The target is the HTH rpiR-type domain-containing protein from Hyphomicrobiales, and the sequence shown may be one domain of it.
Target sequence: MKASEATRRPCDVTELRGMVASRTLRLPKQLEQVARKALARPDLVAFGSARSVATACSVSPTTVTRLATVLGFESFRDLKAFFQQHLRSVRHS
Starting binder sequence: GLEEILELLRDIIEAEKKLYEESEDNEYIQEILRNYIKEDKKLLRKLENGEIPPEEAEELIRDFFEGKIELFELLGSEYANKVIKKLKRYLNQ

Predicted structure:
Amino acid sequence: MKASEATRRPCDVTELRGMVASRTLRLPKQLEQVARKALARPDLVAFGSARSVATACSVSPTTVTRLATVLGFESFRDLKAFFQQHLRSVRHS
Amino acid sequence: GLEEILELLRDIIEAEKKLYEESEDNEYIQEILRNYIKEDKKLLRKLENGEIPPEEAEELIRDFFEGKIELFELLGSEYANKVIKKLKRYLNQ
Repeated sequence: MKASEATRRPCDVTELRGMVASRTLRLPKQLEQVARKALARPDLVAFGSARSVATACSVSPTTVTRLATVLGFESFRDLKAFFQQHLRSVRHS
Repeated sequence: GLEEILELLRDIIEAEKKLYEESEDNEYIQEILRNYIKEDKKLLRKLENGEIPPEEAEELIRDFFEGKIELFELLGSEYANKVIKKLKRYLNQ
């Protein structure tokens, strides 16, 4: 999959992790920083804001919202819900 | 005011500790809670010591409280529900 085309959003965090690890996504460096941080700390996105995530990653809030769009989400809120669902599934495992 | 924020933050930390004890069968969730307890105690000390100007504290704390509501709604417990109600009351006032 290529991030610059009509990329289908990952169906779960496991798929996203694989896409980043295999370099299937061609993310600009700052977006990759946010993606890797989110994969290391899913709770950071699930329970944060674009501003708090940006602070944790030392990027702008716009960079955080751009990551959501590049990954195929409609908004940061949709990306956040994606990570919340992940944590729900891990809680019940 | 500041006194109410401090009281709510103490309630948040207590709820996180109770949830930590209730999550002994899930080390991943316990690690998240352990980190939040540590971070939230640091925030409490900063606020108590006047290290954050009041105007900045009020804005910062609203995003922070929203995130805690989301955390507690996801993890769920009877004590956490009481804290959620207090946080929502604060945010709506």
The structures, and the verdicts on binding, come from a computational model that scores predicted interfaces; none of them is a laboratory measurement.

The first round makes the mutation N26F, in the binder's loop between helices 1 and 2. It is expected to hurt binding, so N26 stays. In the working design, the N26 side chain hydrogen-bonds to the backbone of the target's V90. F26 has no polar group to replace that bond and makes only slight contact with the target's R91. The lost hydrogen bond probably accounts for the drop.

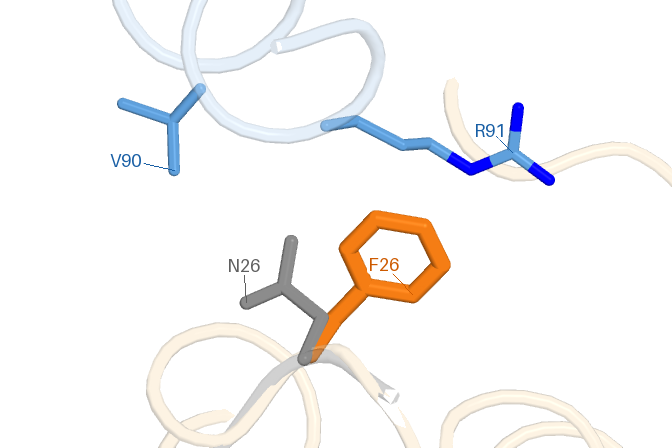
N26F in close-up, with the old side chain in gray, the new one in orange and the target's V90 and R91 in blue. Here and below, any dashes link polar atoms that lie close in one sampled model; the text follows the consensus of the predictions, so the two can differ.

Round two turns to helix 2 of the binder with I32R. The mutant scores far below the working design and is set aside. I32 rests against the target's D43. R32 still touches D43 and even forms a salt bridge with it, but it also sits close to R41, another positive charge. Nearby, Y28 gains a hydrogen bond to D43 but loses its packing on V90, and Y36 loses its packing on F47. Repulsion from R41 may be part of the cost, which the new salt bridge does not appear to repay.

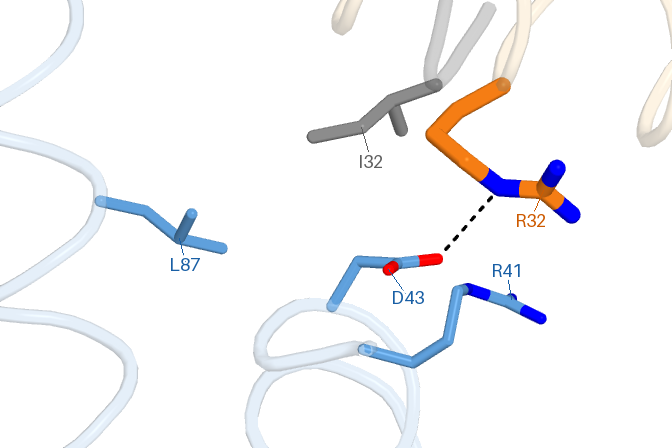
I32R in close-up, with the target's R41, D43 and L87.

The third round combines I29T/Y36F/L71Q/L75N, two mutations in helix 2 and two in helix 3. Together they are expected to hurt badly, and none is kept. Before the change, Y36 hydrogen-bonds to D43 and packs on D43 and F47, L71 packs on F47, and L75 packs on R91 while its backbone hydrogen-bonds to the same residue. I29 has no steady contact. The model cannot place the mutant reliably on the target, so there are no new contacts to compare. Three of the four mutations make apolar side chains polar, which may weaken the packing, but the round cannot say which one matters most.

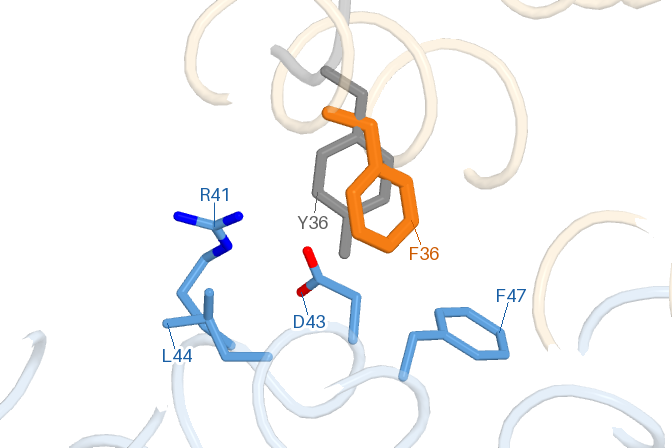
Y36F in close-up, with the target's R41, D43, L44 and F47.

Next comes L74R, a single mutation in helix 3. It scores far below the working design, and L74 is retained. The leucine packs against F47, Q84 and R88 of the target. With arginine there, the model again finds no dependable arrangement of the two proteins. A likely reason is that a positive charge suits neither the aromatic F47 nor the already positive R88.

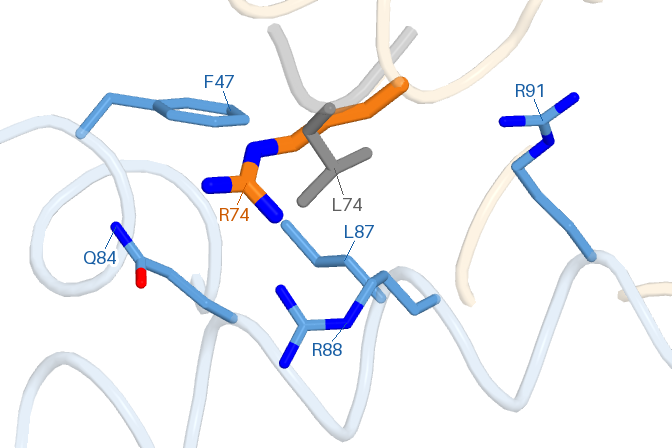
L74R in close-up, with the target's F47, Q84, L87, R88 and R91.

One turn of the helix earlier, round five tries L71M. This mutation is expected to help, and M71 enters the working design. Leucine and methionine both pack on the target's F47, so the listed contacts do not explain the gain. Both side chains are apolar, and methionine's longer, more flexible chain may simply suit F47 a little better.

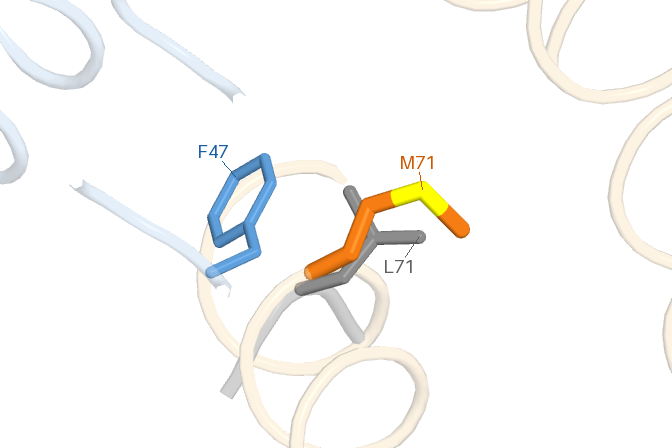
L71M in close-up, with the target's F47.

I29V, in helix 2, is the sixth round. It scores level with the working design, which keeps its isoleucine. I29 makes only marginal contact with V90 and R91, and V29 keeps only a marginal contact with R91. Shortening an apolar side chain that contributes so little would be expected to change little.

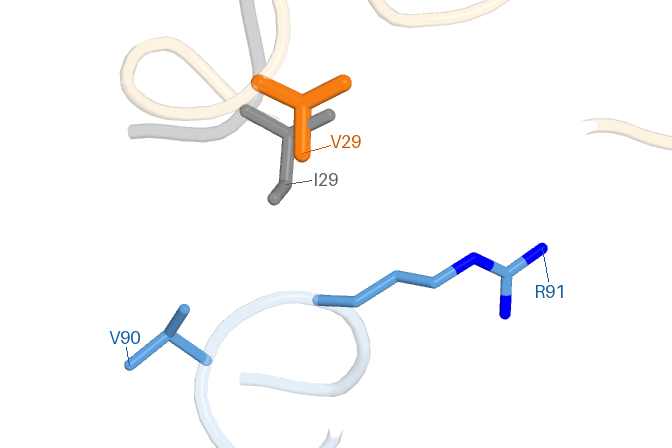
I29V in close-up, with the target's V90 and R91.

Round seven joins S23M/I29M/E39M/E70K, spread over the loop, helix 2 and helix 3. The set is expected to hurt severely, and all four positions revert. There are gains: M23 packs on R91, and M29 packs on V90. But E39 gives up a salt bridge with R41, E70 gives up one with K80, and D63, which is not mutated, loses a hydrogen bond to S49. K70 packs on F47 instead. Losing two charge pairs on a positively charged surface is the likeliest cause, though the mutations are not tested separately.

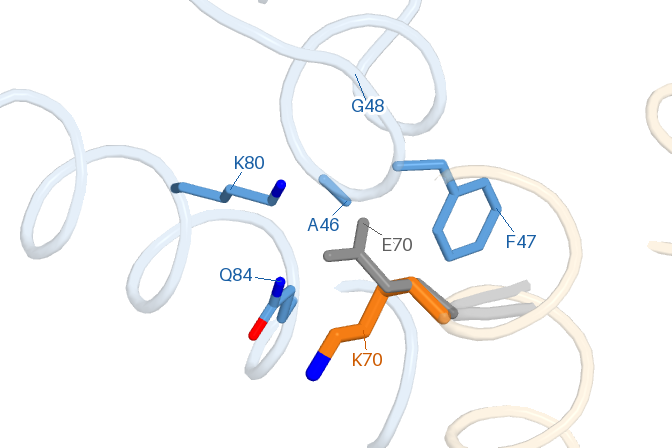
E70K in close-up, with the target's A46, F47, G48, K80 and Q84.

Round eight returns to position 74 with L74I. The mutant scores above the working design, so I74 joins M71. Both side chains pack on the same four target residues: F47, Q84, L87 and R88. The contacts therefore leave the improvement unexplained. Isoleucine has the same size and apolar character as leucine but a different branching, and that may fit this site better.

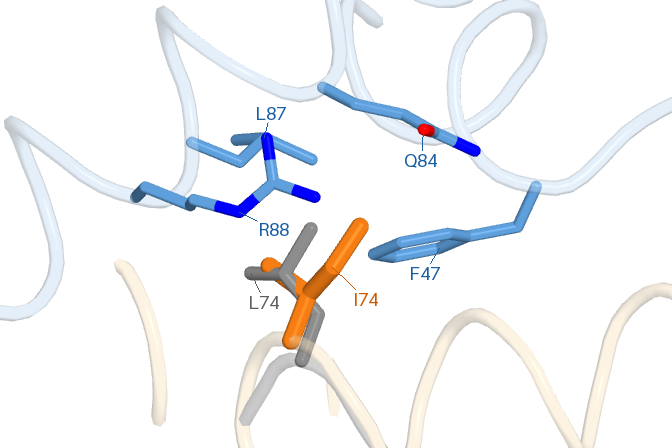
L74I in close-up, with the target's F47, Q84, L87 and R88.

The ninth round repeats N26F, now alongside M71 and I74. It again scores below the working design, and asparagine remains. Here the N26 side chain hydrogen-bonds to the backbone of both V90 and R91. F26 packs on R91 but forms neither bond, while I29 and L75 lose their own packing on R91. As before, the missing hydrogen bonds are the simplest explanation.

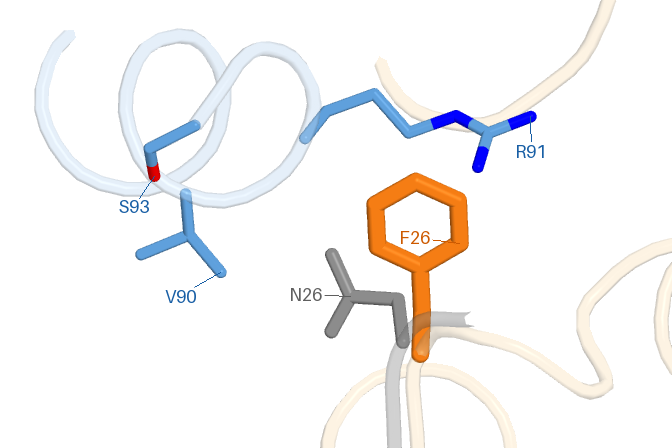
N26F in close-up in the updated binder, with the target's V90, R91 and S93.

Round ten makes Y28F/I32V/D63N/M71Q, two mutations in each of helices 2 and 3. The combination is expected to hurt, and none of it carries forward. F28 trades V90 for P42 while keeping L87, V32 still packs on D43, and Q71 still packs on F47. N63 loses the hydrogen bond that D63 makes to S49. Elsewhere, E22 gains a salt bridge with R91, I29 gains packing on V90 and E70 gains a hydrogen bond to Q84, while Y36 loses D43 and L75 loses its packing on F47 and R91. With so many changes at once, the loss cannot be pinned on one mutation.

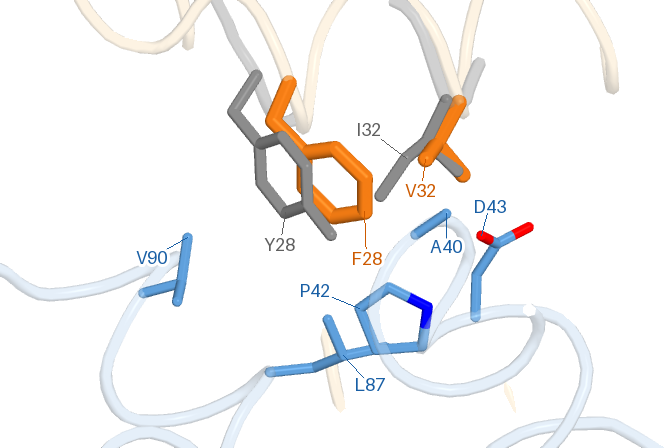
Y28F and I32V in close-up, with the target's A40, P42, D43, L87 and V90.

Y28F is then tested alone. It makes no real difference to the predicted binding, and Y28 stays in place. Tyrosine packs on L87 and V90; phenylalanine keeps both and adds P42. The two differ only by a hydroxyl group, and Y28 has no listed hydrogen bond to lose in the working design, which fits the flat result.

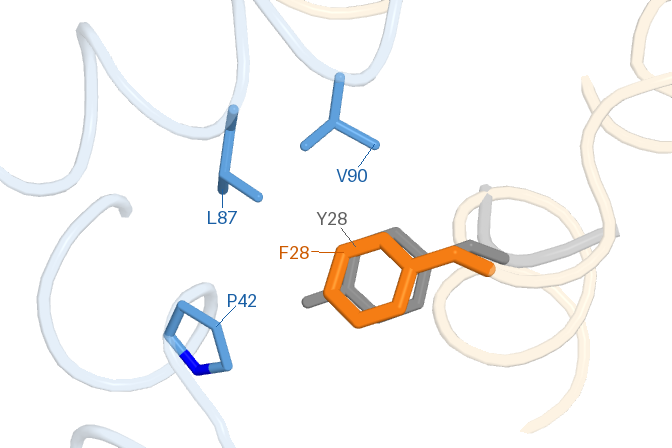
Y28F in close-up, with the target's P42, L87 and V90.

The twelfth round is E27P, at the start of helix 2. It is predicted to bind about as well as the working design, which is left unchanged. Neither E27 nor P27 has a steady contact with the target, so there is no interaction here to win or lose.

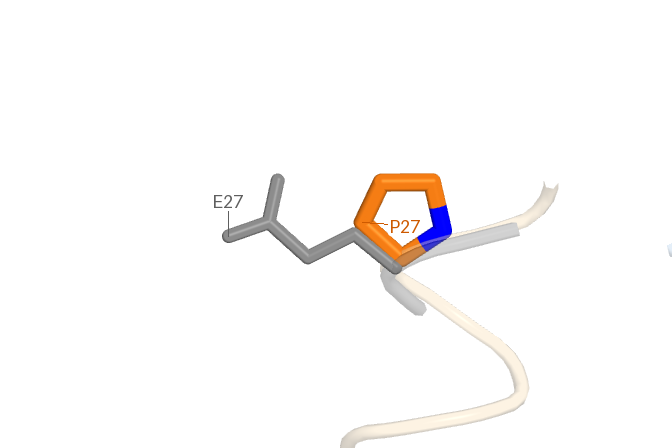
E27P in close-up, at a position with no target residue near enough to be drawn.

Round thirteen brings four mutations together, Y28E/N35L/Y36H/A57I, the first three in helix 2 and the last in helix 3. As a set they are expected to help, and all four enter the working design. E28 keeps V90 but drops L87. L35 packs on R41, where N35 had no steady contact. H36 keeps the hydrogen bond to D43 but loses the packing on D43 and F47. I57, like A57, does not touch the target, and I29 now packs on V90. The new contact at L35 may contribute, but the round does not isolate it.

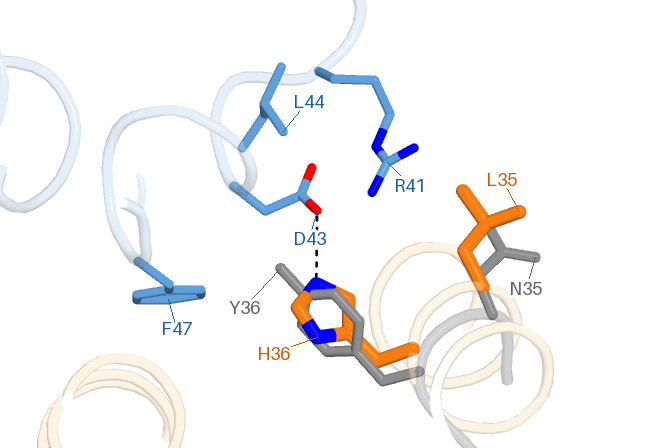
Y36H and N35L in close-up, with the target's R41, D43, L44 and F47.

L19P, in helix 1, follows. It scores the same as the working design, and L19 is kept. Neither residue makes steady contact with the target, though the backbone of I74 picks up a hydrogen bond to R91. That extra bond brings no visible benefit.

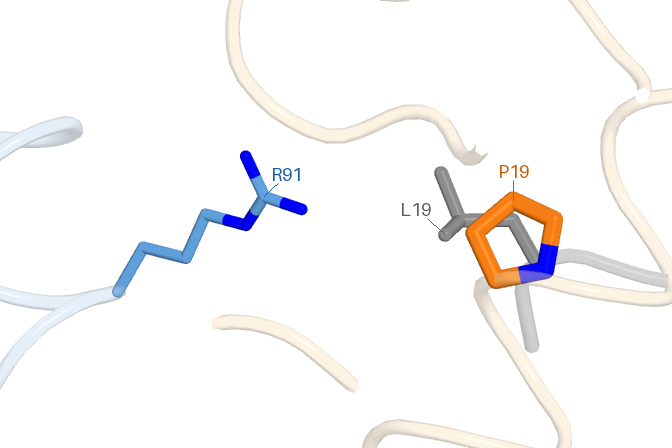
L19P in close-up, with the target's R91.

Round fifteen tries L75I in helix 3. The prediction is again a tie, and leucine stays. L75 packs on F47, whereas I75 packs on R91; in both cases the residue's backbone hydrogen-bonds to R91. One apolar contact replaces another, which may be why the balance holds.

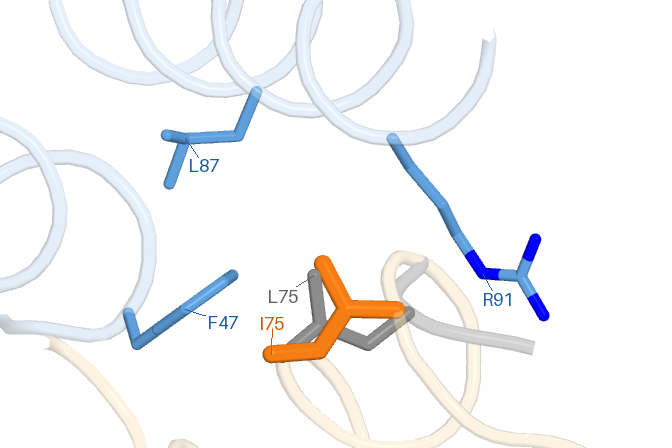
L75I in close-up, with the target's F47, L87 and R91.

The last round is E28D, in helix 2. It neither helps nor hurts by the model's reckoning, so E28 remains. Both acids pack on V90, and the shorter one comes with a hydrogen bond from N26 to the backbone of R91. The negative charge is the same in both, which is consistent with the tie.

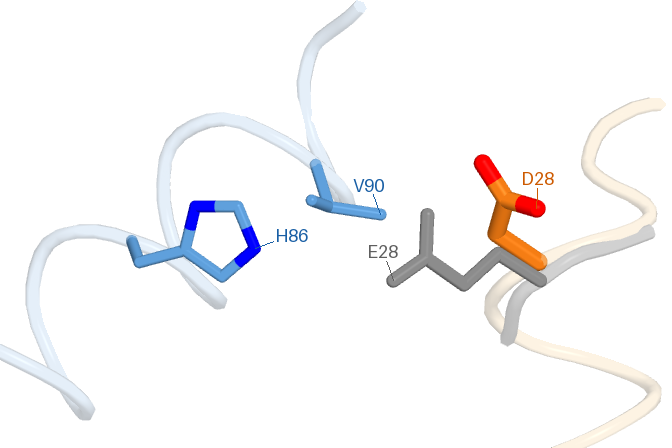
E28D in close-up, with the target's H86 and V90.

The best design overall is therefore the one assembled by round thirteen, carrying Y28E/N35L/Y36H/A57I/L71M/L74I. It is predicted to bind far better than the starting binder.
Final binder sequence: GLEEILELLRDIIEAEKKLYEESEDNEEIQEILRLHIKEDKKLLRKLENGEIPPEEIEELIRDFFEGKIEMFEILGSEYANKVIKKLKRYLNQ

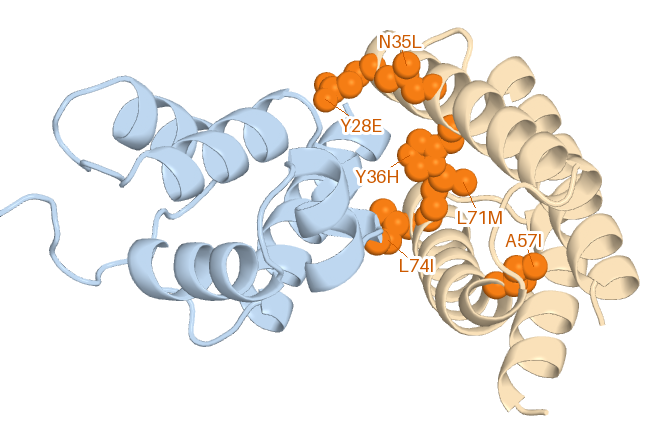
The whole final complex, with the target in pale blue, the binder in pale orange and the side chains that differ from the start shown as orange spheres.

What the predictions favor on this target is an apolar strip flanked by acidic and hydrogen-bonding side chains. The strip lies on helix 3. Position 74 wants a branched apolar residue, isoleucine over leucine, against F47, Q84, L87 and R88, and arginine there is heavily penalized. Position 71 prefers methionine to leucine against F47; glutamine appears there only in losing combinations. Position 75 accepts leucine or isoleucine equally.

Around the strip, N26 earns its place through its hydrogen bond to the target's backbone, and phenylalanine fails there twice. Position 32 should stay apolar beside D43, since arginine also comes close to R41. Position 36 does well with a side chain that hydrogen-bonds to D43, as both tyrosine and histidine do, though neither is compared alone. Position 28 is tolerant: tyrosine matches phenylalanine, and glutamate matches aspartate. L35 against R41 looks promising but arrives in a group.

The target's positive residues call for acids: E39 for R41, E59 for R51 and E70 for K80, with D63 hydrogen-bonding to S49. E59 is never mutated, and the other three change only within losing combinations, so their individual worth remains likely rather than shown. The things to avoid are added positive charge near R41 or R88, and the loss of the hydrogen bond at position 26. Mutations at positions that do not touch the target, such as E27P and L19P, offer little to gain.